# Side-chain swaps in a nanobody against an AsnC family protein

The starting design is a 116-residue nanobody (VHH) that sits against its target, an AsnC family protein from an uncultured bacterium, using both its CDR loops and its framework.

Target sequence: MEKERIICGYHTLINWDNTSEEKVSALIEVKVTPQRGMGFDKLAERIYQYSEVNALYLMAGGFDFMVIIEGKTMRQVAQFVSDKLAPLDSVLSTATHFVLKKYKDHGTVLSDEIQDERMLITP

Starting design: EVQLQASGGGLVQAGGSLRLSCAASRSLSSFYLMGWYRQAPGKQRELVASIWDDDETNYPDSVKGRFAISRDNAENTVYLQMNSLKPEDTAVYYCNTITGDMRGFWGQGTQVTVSS

The predicted pose of the binder on its target:
Amino acid sequence: MEKERIICGYHTLINWDNTSEEKVSALIEVKVTPQRGMGFDKLAERIYQYSEVNALYLMAGGFDFMVIIEGKTMRQVAQFVSDKLAPLDSVLSTATHFVLKKYKDHGTVLSDEIQDERMLITP
Amino acid sequence: EVQLQASGGGLVQAGGSLRLSCAASRSLSSFYLMGWYRQAPGKQRELVASIWDDDETNYPDSVKGRFAISRDNAENTVYLQMNSLKPEDTAVYYCNTITGDMRGFWGQGTQVTVSS
């Protein structure tokens, strides 16, 4: 699995809602100028090298990249956009969406509305 | 849907001063972060000044002490005062904002040319 790069890594899922931290998850839409050849890949390489970037996807539809940031404050996210994304001359616009609550992530249920486990019925 | 118009650029000799203006189509009270950027030919665009909604400012070392960002909410305008200009400051200058709902918008640029 790992030798074939089918399993590319491991990471810990953190439910920040169960902490007293003011940390957020942010989804940043990025629109860029039209790209030729390997232009999207080269731009992506510049973006994903920033340590703040937890995930980066090339998107179909109304924007070009989705940048995902985890475990930061709202001001830290805005500063990342200002310091790291906005200077990229291909970037036309950004729109940032803060996650209010994560119910399920990477196949793991994160809801803390847990019923009393003594009452669980299993087949 | 936010329109920003940068103006005030021109030709100036080294050691001189210019003030750039960025007029906004909306009240500045709706802006979370406002910034000035510049891009010289063949170089990446770089931040040269930013101001938060609480008036905290930030500058890179290359312009600190020479550039000052400010705003006038009554005129819906953000300013960049540039002093002690150097030929290296020659660039197209752009203003940008991140609104309170975290959308980013660019203005059109204004050319600043500093002759030696």

Numbering runs sequentially along each chain and follows no antibody scheme. All structures and binding effects here come from a computer model, not from experiment.

The nanobody's Y32, W52, I98 and M102 gather around A78 on a target helix, while its D53, D54 and E56 form salt bridges with target R75. In CDR3, M102 and G104 pair their backbones with T96 and T94 of a target strand. Framework Y37 hydrogen-bonds to target S82 and, with Q39, R45 and W106, meets the target loop from A86 to D89.

Each step is compared with the running best, initially the starting design. A swap is carried forward only where stated.

## 1. G100N

Swapping G100 in CDR3 for asparagine is predicted to be beneficial, and G100N enters the running best. Neither residue holds a steady contact with the target, and binder D53 loses its salt bridge to target R75, so the contacts do not explain the gain. An effect on the loop's shape is possible.

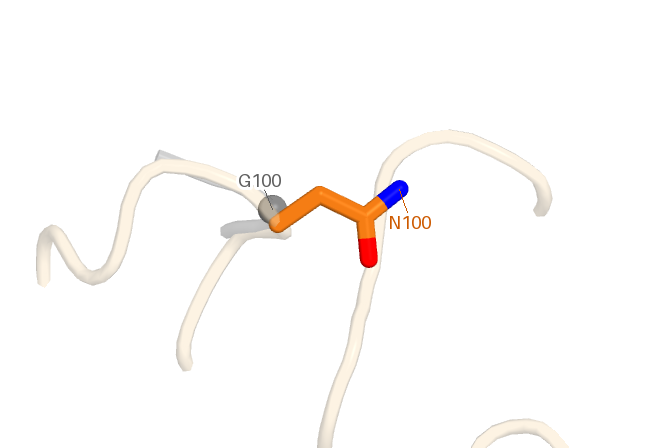
G100N, with the old side chain gray and the new one orange; target residues, blue in close-ups, are too distant to appear here. Only one of the repeated predictions is pictured each time, with dashes for its possible hydrogen bonds; the text follows the consensus of the predictions, so the two can differ.

## 2. D54Y

D54Y, in CDR2, comes out behind in the prediction. Tyrosine lies against target R75 and hydrogen-bonds to it, but gives up the aspartate's salt bridge. Binder R45 also loses its hydrogen bonds to the backbone of target A86 and L88. The cost may reflect the missing charge, the looser framework contact, or both.

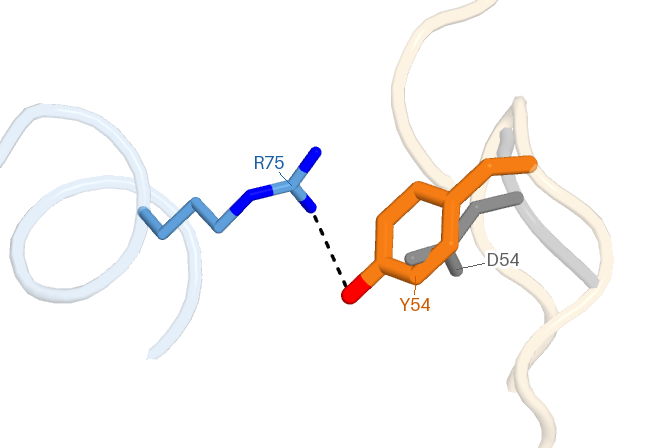
D54Y beside target R75.

## 3. M102H

The CDR3 swap M102H is predicted to be neutral, so methionine stays. Histidine keeps the backbone hydrogen bond with target T96 and the packing against T96 and F98, while trading target A78 for M74. Binder D53 regains its salt bridge. The ring appears to cover this largely nonpolar patch about as well as methionine.

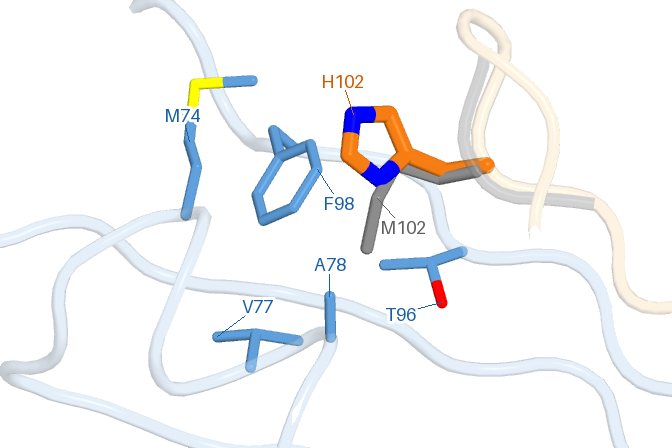
M102H among target M74, V77, A78, T96 and F98.

## 4. Y32A

In CDR1, Y32A is predicted to be strongly deleterious. In the running best, tyrosine rests against target R75 and A78; with alanine, the nanobody cannot be placed reliably on the target. No new contacts can be read, but the result suggests that the large ring helps seat the binder on the helix.

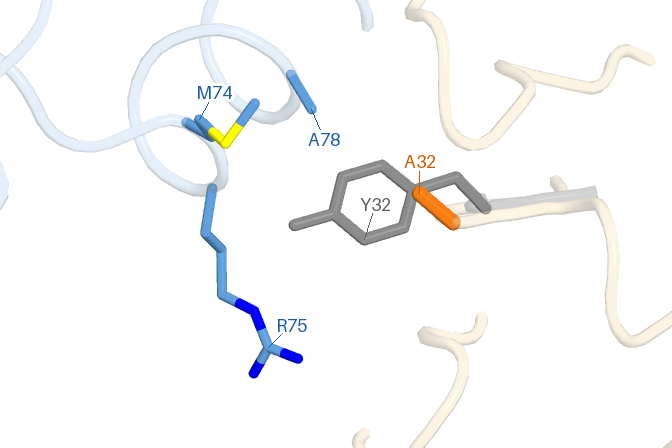
Y32A with target M74, R75 and A78.

## 5. L33N

L33N, at the next CDR1 position, is predicted to be harmful. Leucine only grazes target A78 and S82, and asparagine grazes S82 alone. Binder Y37 loses its hydrogen bond to the target S82 side chain, while binder D53 regains its salt bridge. With so little direct contact, leucine's nonpolar bulk may serve mainly to support neighboring binder residues.

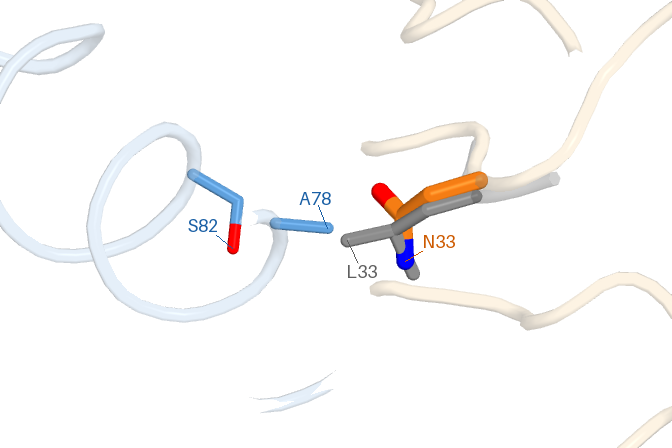
L33N near target A78 and S82.

## 6. G104S

With G104S in CDR3, the design comes out far ahead in the prediction and becomes the running best. Serine preserves glycine's backbone pairing with target T94 and adds hydrogen bonds from its hydroxyl to both the backbone and side chain of that threonine. These probably fasten CDR3 more securely along the strand.

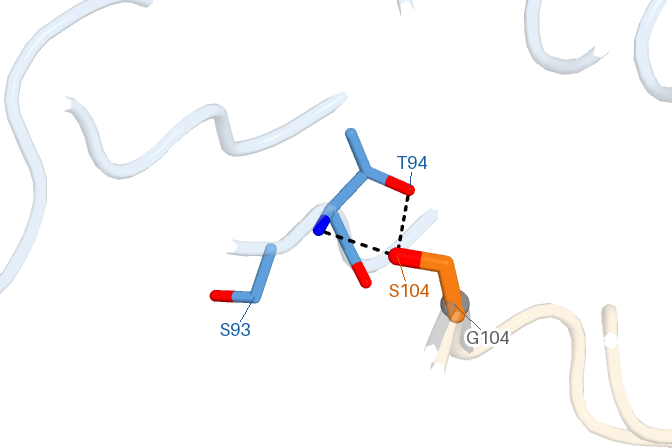
G104S alongside target S93 and T94.

## 7. D101L

Replacing D101 in CDR3 with leucine is predicted to be deleterious. Either residue merely brushes target T96, so the contacts offer no explanation. Leucine may add nonpolar surface where there is little to bury it against.

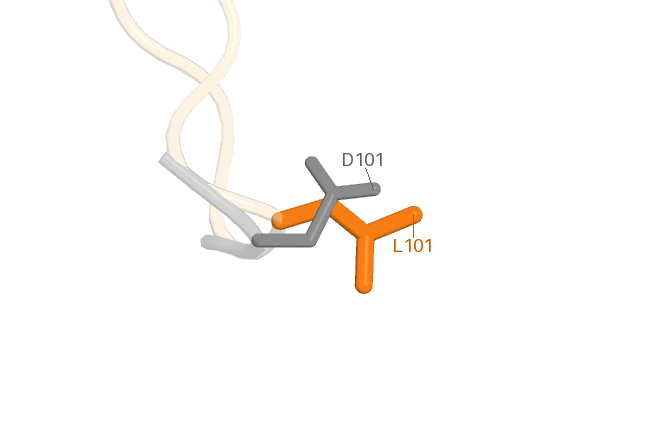
D101L, with no target residue near enough to be drawn.

## 8. E56D

E56D in CDR2 is predicted to be harmless, but brings no gain and is not kept. Aspartate, shorter by a methylene group, maintains the salt bridge with target R75. Either length of acid seems able to reach the flexible arginine.

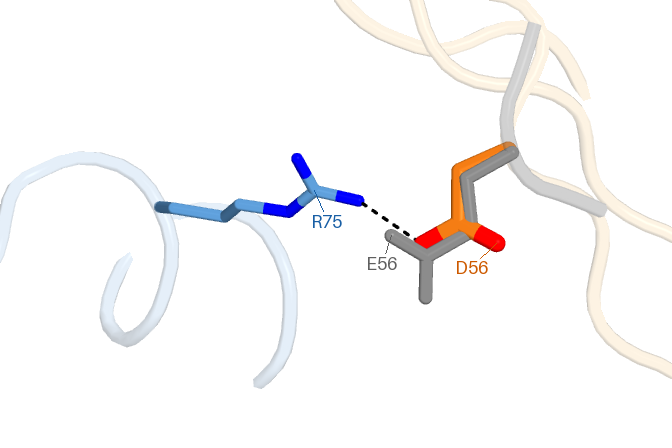
E56D beside target R75.

## 9. S104D

The prediction puts the CDR3 swap S104D level with the running best, which retains serine. Aspartate reproduces the hydrogen bonding to target T94 and adds packing against target S93 and T94, to no evident benefit. What seems to count is a short polar side chain able to bond with the threonine.

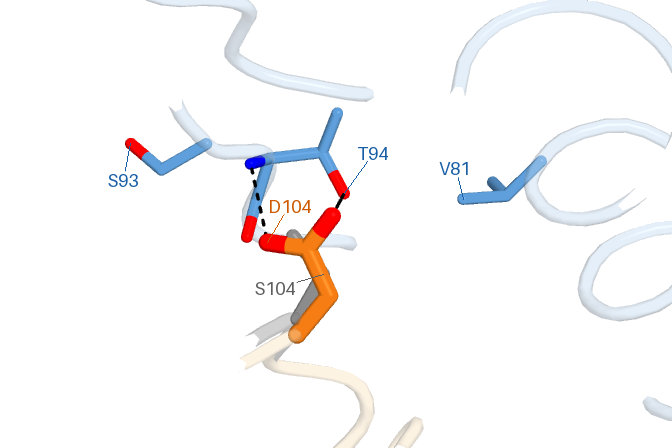
S104D with target V81, S93 and T94.

## 10. L33Y

L33Y in CDR1 falls behind in the prediction. Tyrosine makes fuller contact with target S82 than leucine does, but binder Y37 loses its hydrogen bond to that serine's side chain, and the hydroxyl of binder S104 loses its bonds to target T94. The local gain seems to be outweighed by disruption elsewhere.

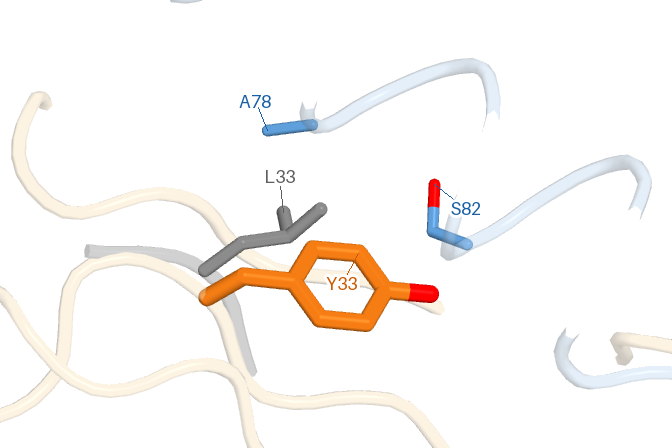
L33Y near target A78 and S82.

## 11. Y32V

The CDR1 swap Y32V is predicted to be very harmful. Valine makes no lasting contact with the target, so tyrosine's packing against target R75 and A78 is gone, and the return of binder D53's salt bridge does not compensate. Nonpolar character without reach is apparently insufficient here.

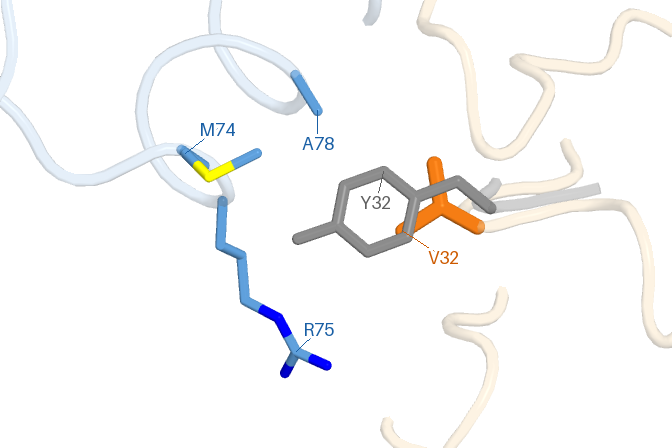
Y32V with target M74, R75 and A78.

## 12. N100A

In CDR3, N100A is predicted to be deleterious. Neither side chain engages the target steadily, leaving the result unexplained by contacts. Since asparagine outperforms both glycine and alanine, its polar group or backbone preferences may favor a useful loop conformation.

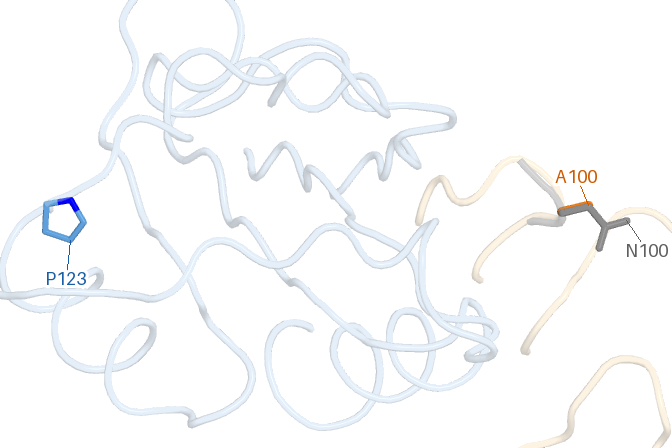
N100A with target P123.

## 13. M102V

M102V leaves the design far behind in the prediction. Methionine at this CDR3 position spans target A78, T96 and F98, whereas the valine variant yields no trustworthy arrangement of the complex. Given that histidine is tolerated, valine may be too short, or branched too near the backbone, to fit this patch.

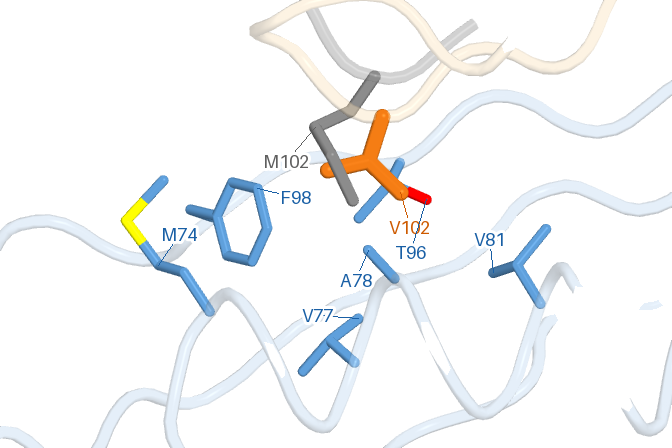
M102V among target M74, V77, A78, V81, T96 and F98.

## 14. W52Y

Exchanging W52 in CDR2 for tyrosine is predicted to be harmful. Tryptophan covers target R75, A78 and Q79; tyrosine still lies against R75 and hydrogen-bonds to Q79, but leaves A78, as does binder I98. Binder Y32 switches from packing against target R75 to hydrogen-bonding with it, and binder D53 regains its salt bridge. The added polar contacts apparently cannot replace broad packing over the helix.

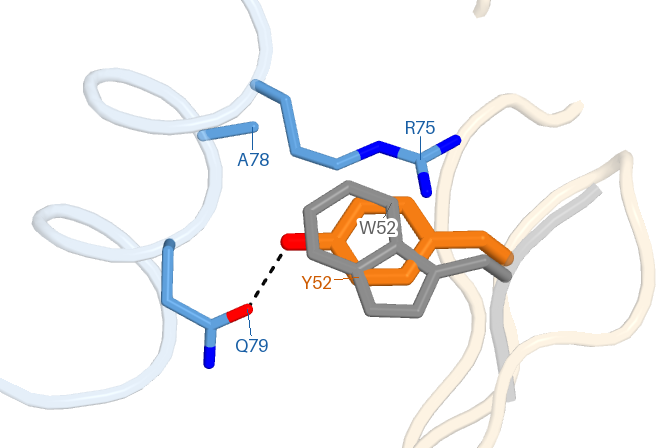
W52Y against target R75, A78 and Q79.

## 15. Y32R

Y32R in CDR1 comes out behind in the prediction. Where tyrosine rests on target R75 and A78, arginine only skims A78, and binder I98 loses its packing on that alanine. Arginine has length but no aromatic ring, and its positive charge may be unwelcome near target R75.

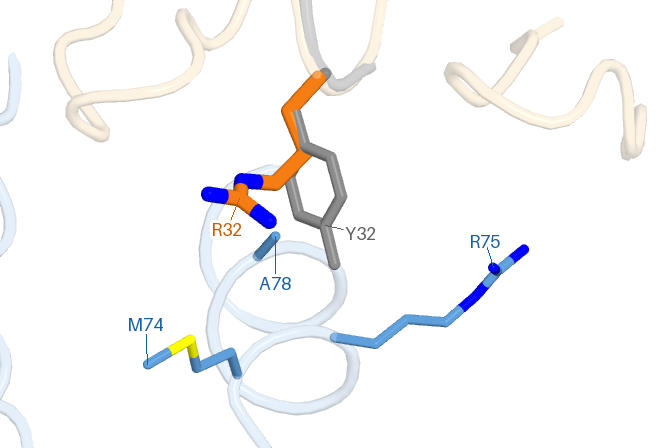
Y32R with target M74, R75 and A78.

## 16. Y32S

At the same position, Y32S is predicted to be strongly deleterious. Serine loses the packing against target R75 and A78 and forms no stable contact of its own, although binder D53 recovers its salt bridge. Like alanine and valine, it is probably too small to reach the helix.

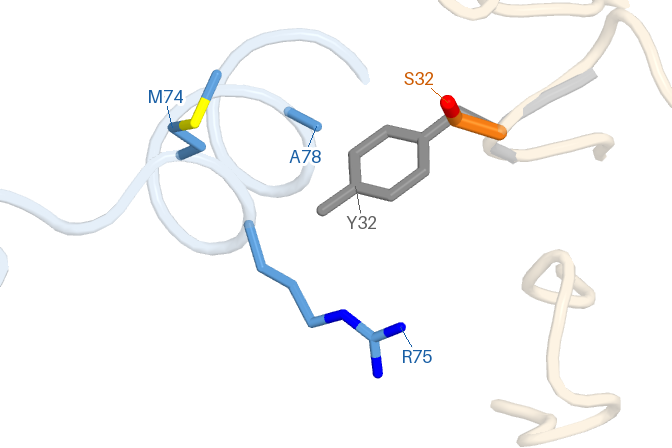
Y32S with target M74, R75 and A78.

## 17. L33F

The CDR1 swap L33F is predicted to be neutral, and leucine stays. Phenylalanine presses on target S82, which leucine only grazes, and binder Y37 loses its hydrogen bond to that side chain. L33N and L33Y share this loss, so it is unlikely to explain their setbacks alone. Phenylalanine may be tolerated because it is nonpolar and, unlike tyrosine, leaves binder S104's bonds intact.

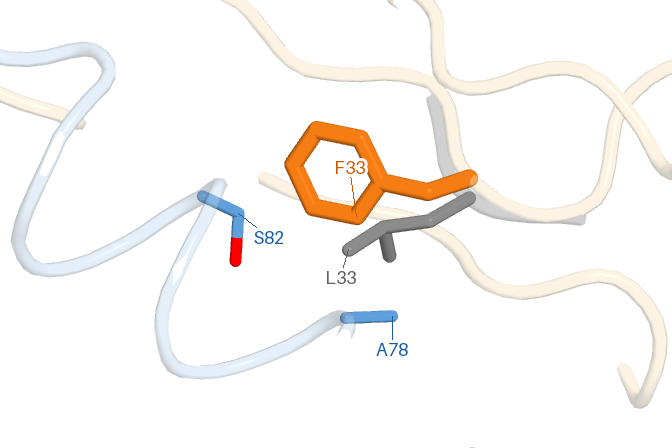
L33F near target A78 and S82.

## The final design and what the target wants

The overall best design carries G100N and G104S. It comes out far ahead of the starting design in the prediction, and its interface is modelled with moderate confidence.

Final design: EVQLQASGGGLVQAGGSLRLSCAASRSLSSFYLMGWYRQAPGKQRELVASIWDDDETNYPDSVKGRFAISRDNAENTVYLQMNSLKPEDTAVYYCNTITNDMRSFWGQGTQVTVSS

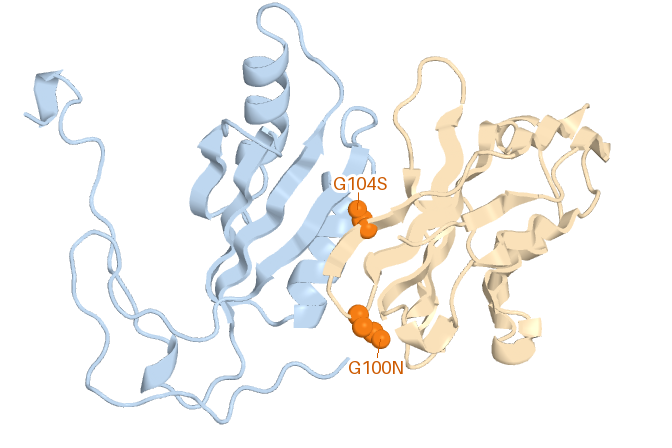
The final complex, with the target pale blue, the binder pale orange and the side chains from G100N and G104S as orange spheres.

Along the target strand, the predictions favor CDR3 backbone pairing with T94 and T96, reinforced by a short hydrogen-bonding side chain, serine or aspartate, at binder position 104. Binder position 102 suits methionine or histidine, which reach target F98, but not valine. Within the loop, N100 and D101 are preferred to the alternatives tried, for reasons the contacts do not reveal.

Over the target helix at R75 and A78, the predictions favor the large aromatics Y32 and W52 of the binder, with aspartate at binder position 54 and either acid at 56 to pair with the arginine. Binder position 33 does best with nonpolar leucine or phenylalanine. Framework Y37, Q39, R45 and W106 meet the adjoining target loop, though no swap tests them directly.

The predictions weigh most heavily against small side chains at binder position 32 and valine at 102. They also caution against swaps that gain a local contact while giving up a salt bridge, packing on the helix or hydrogen bonds to the strand.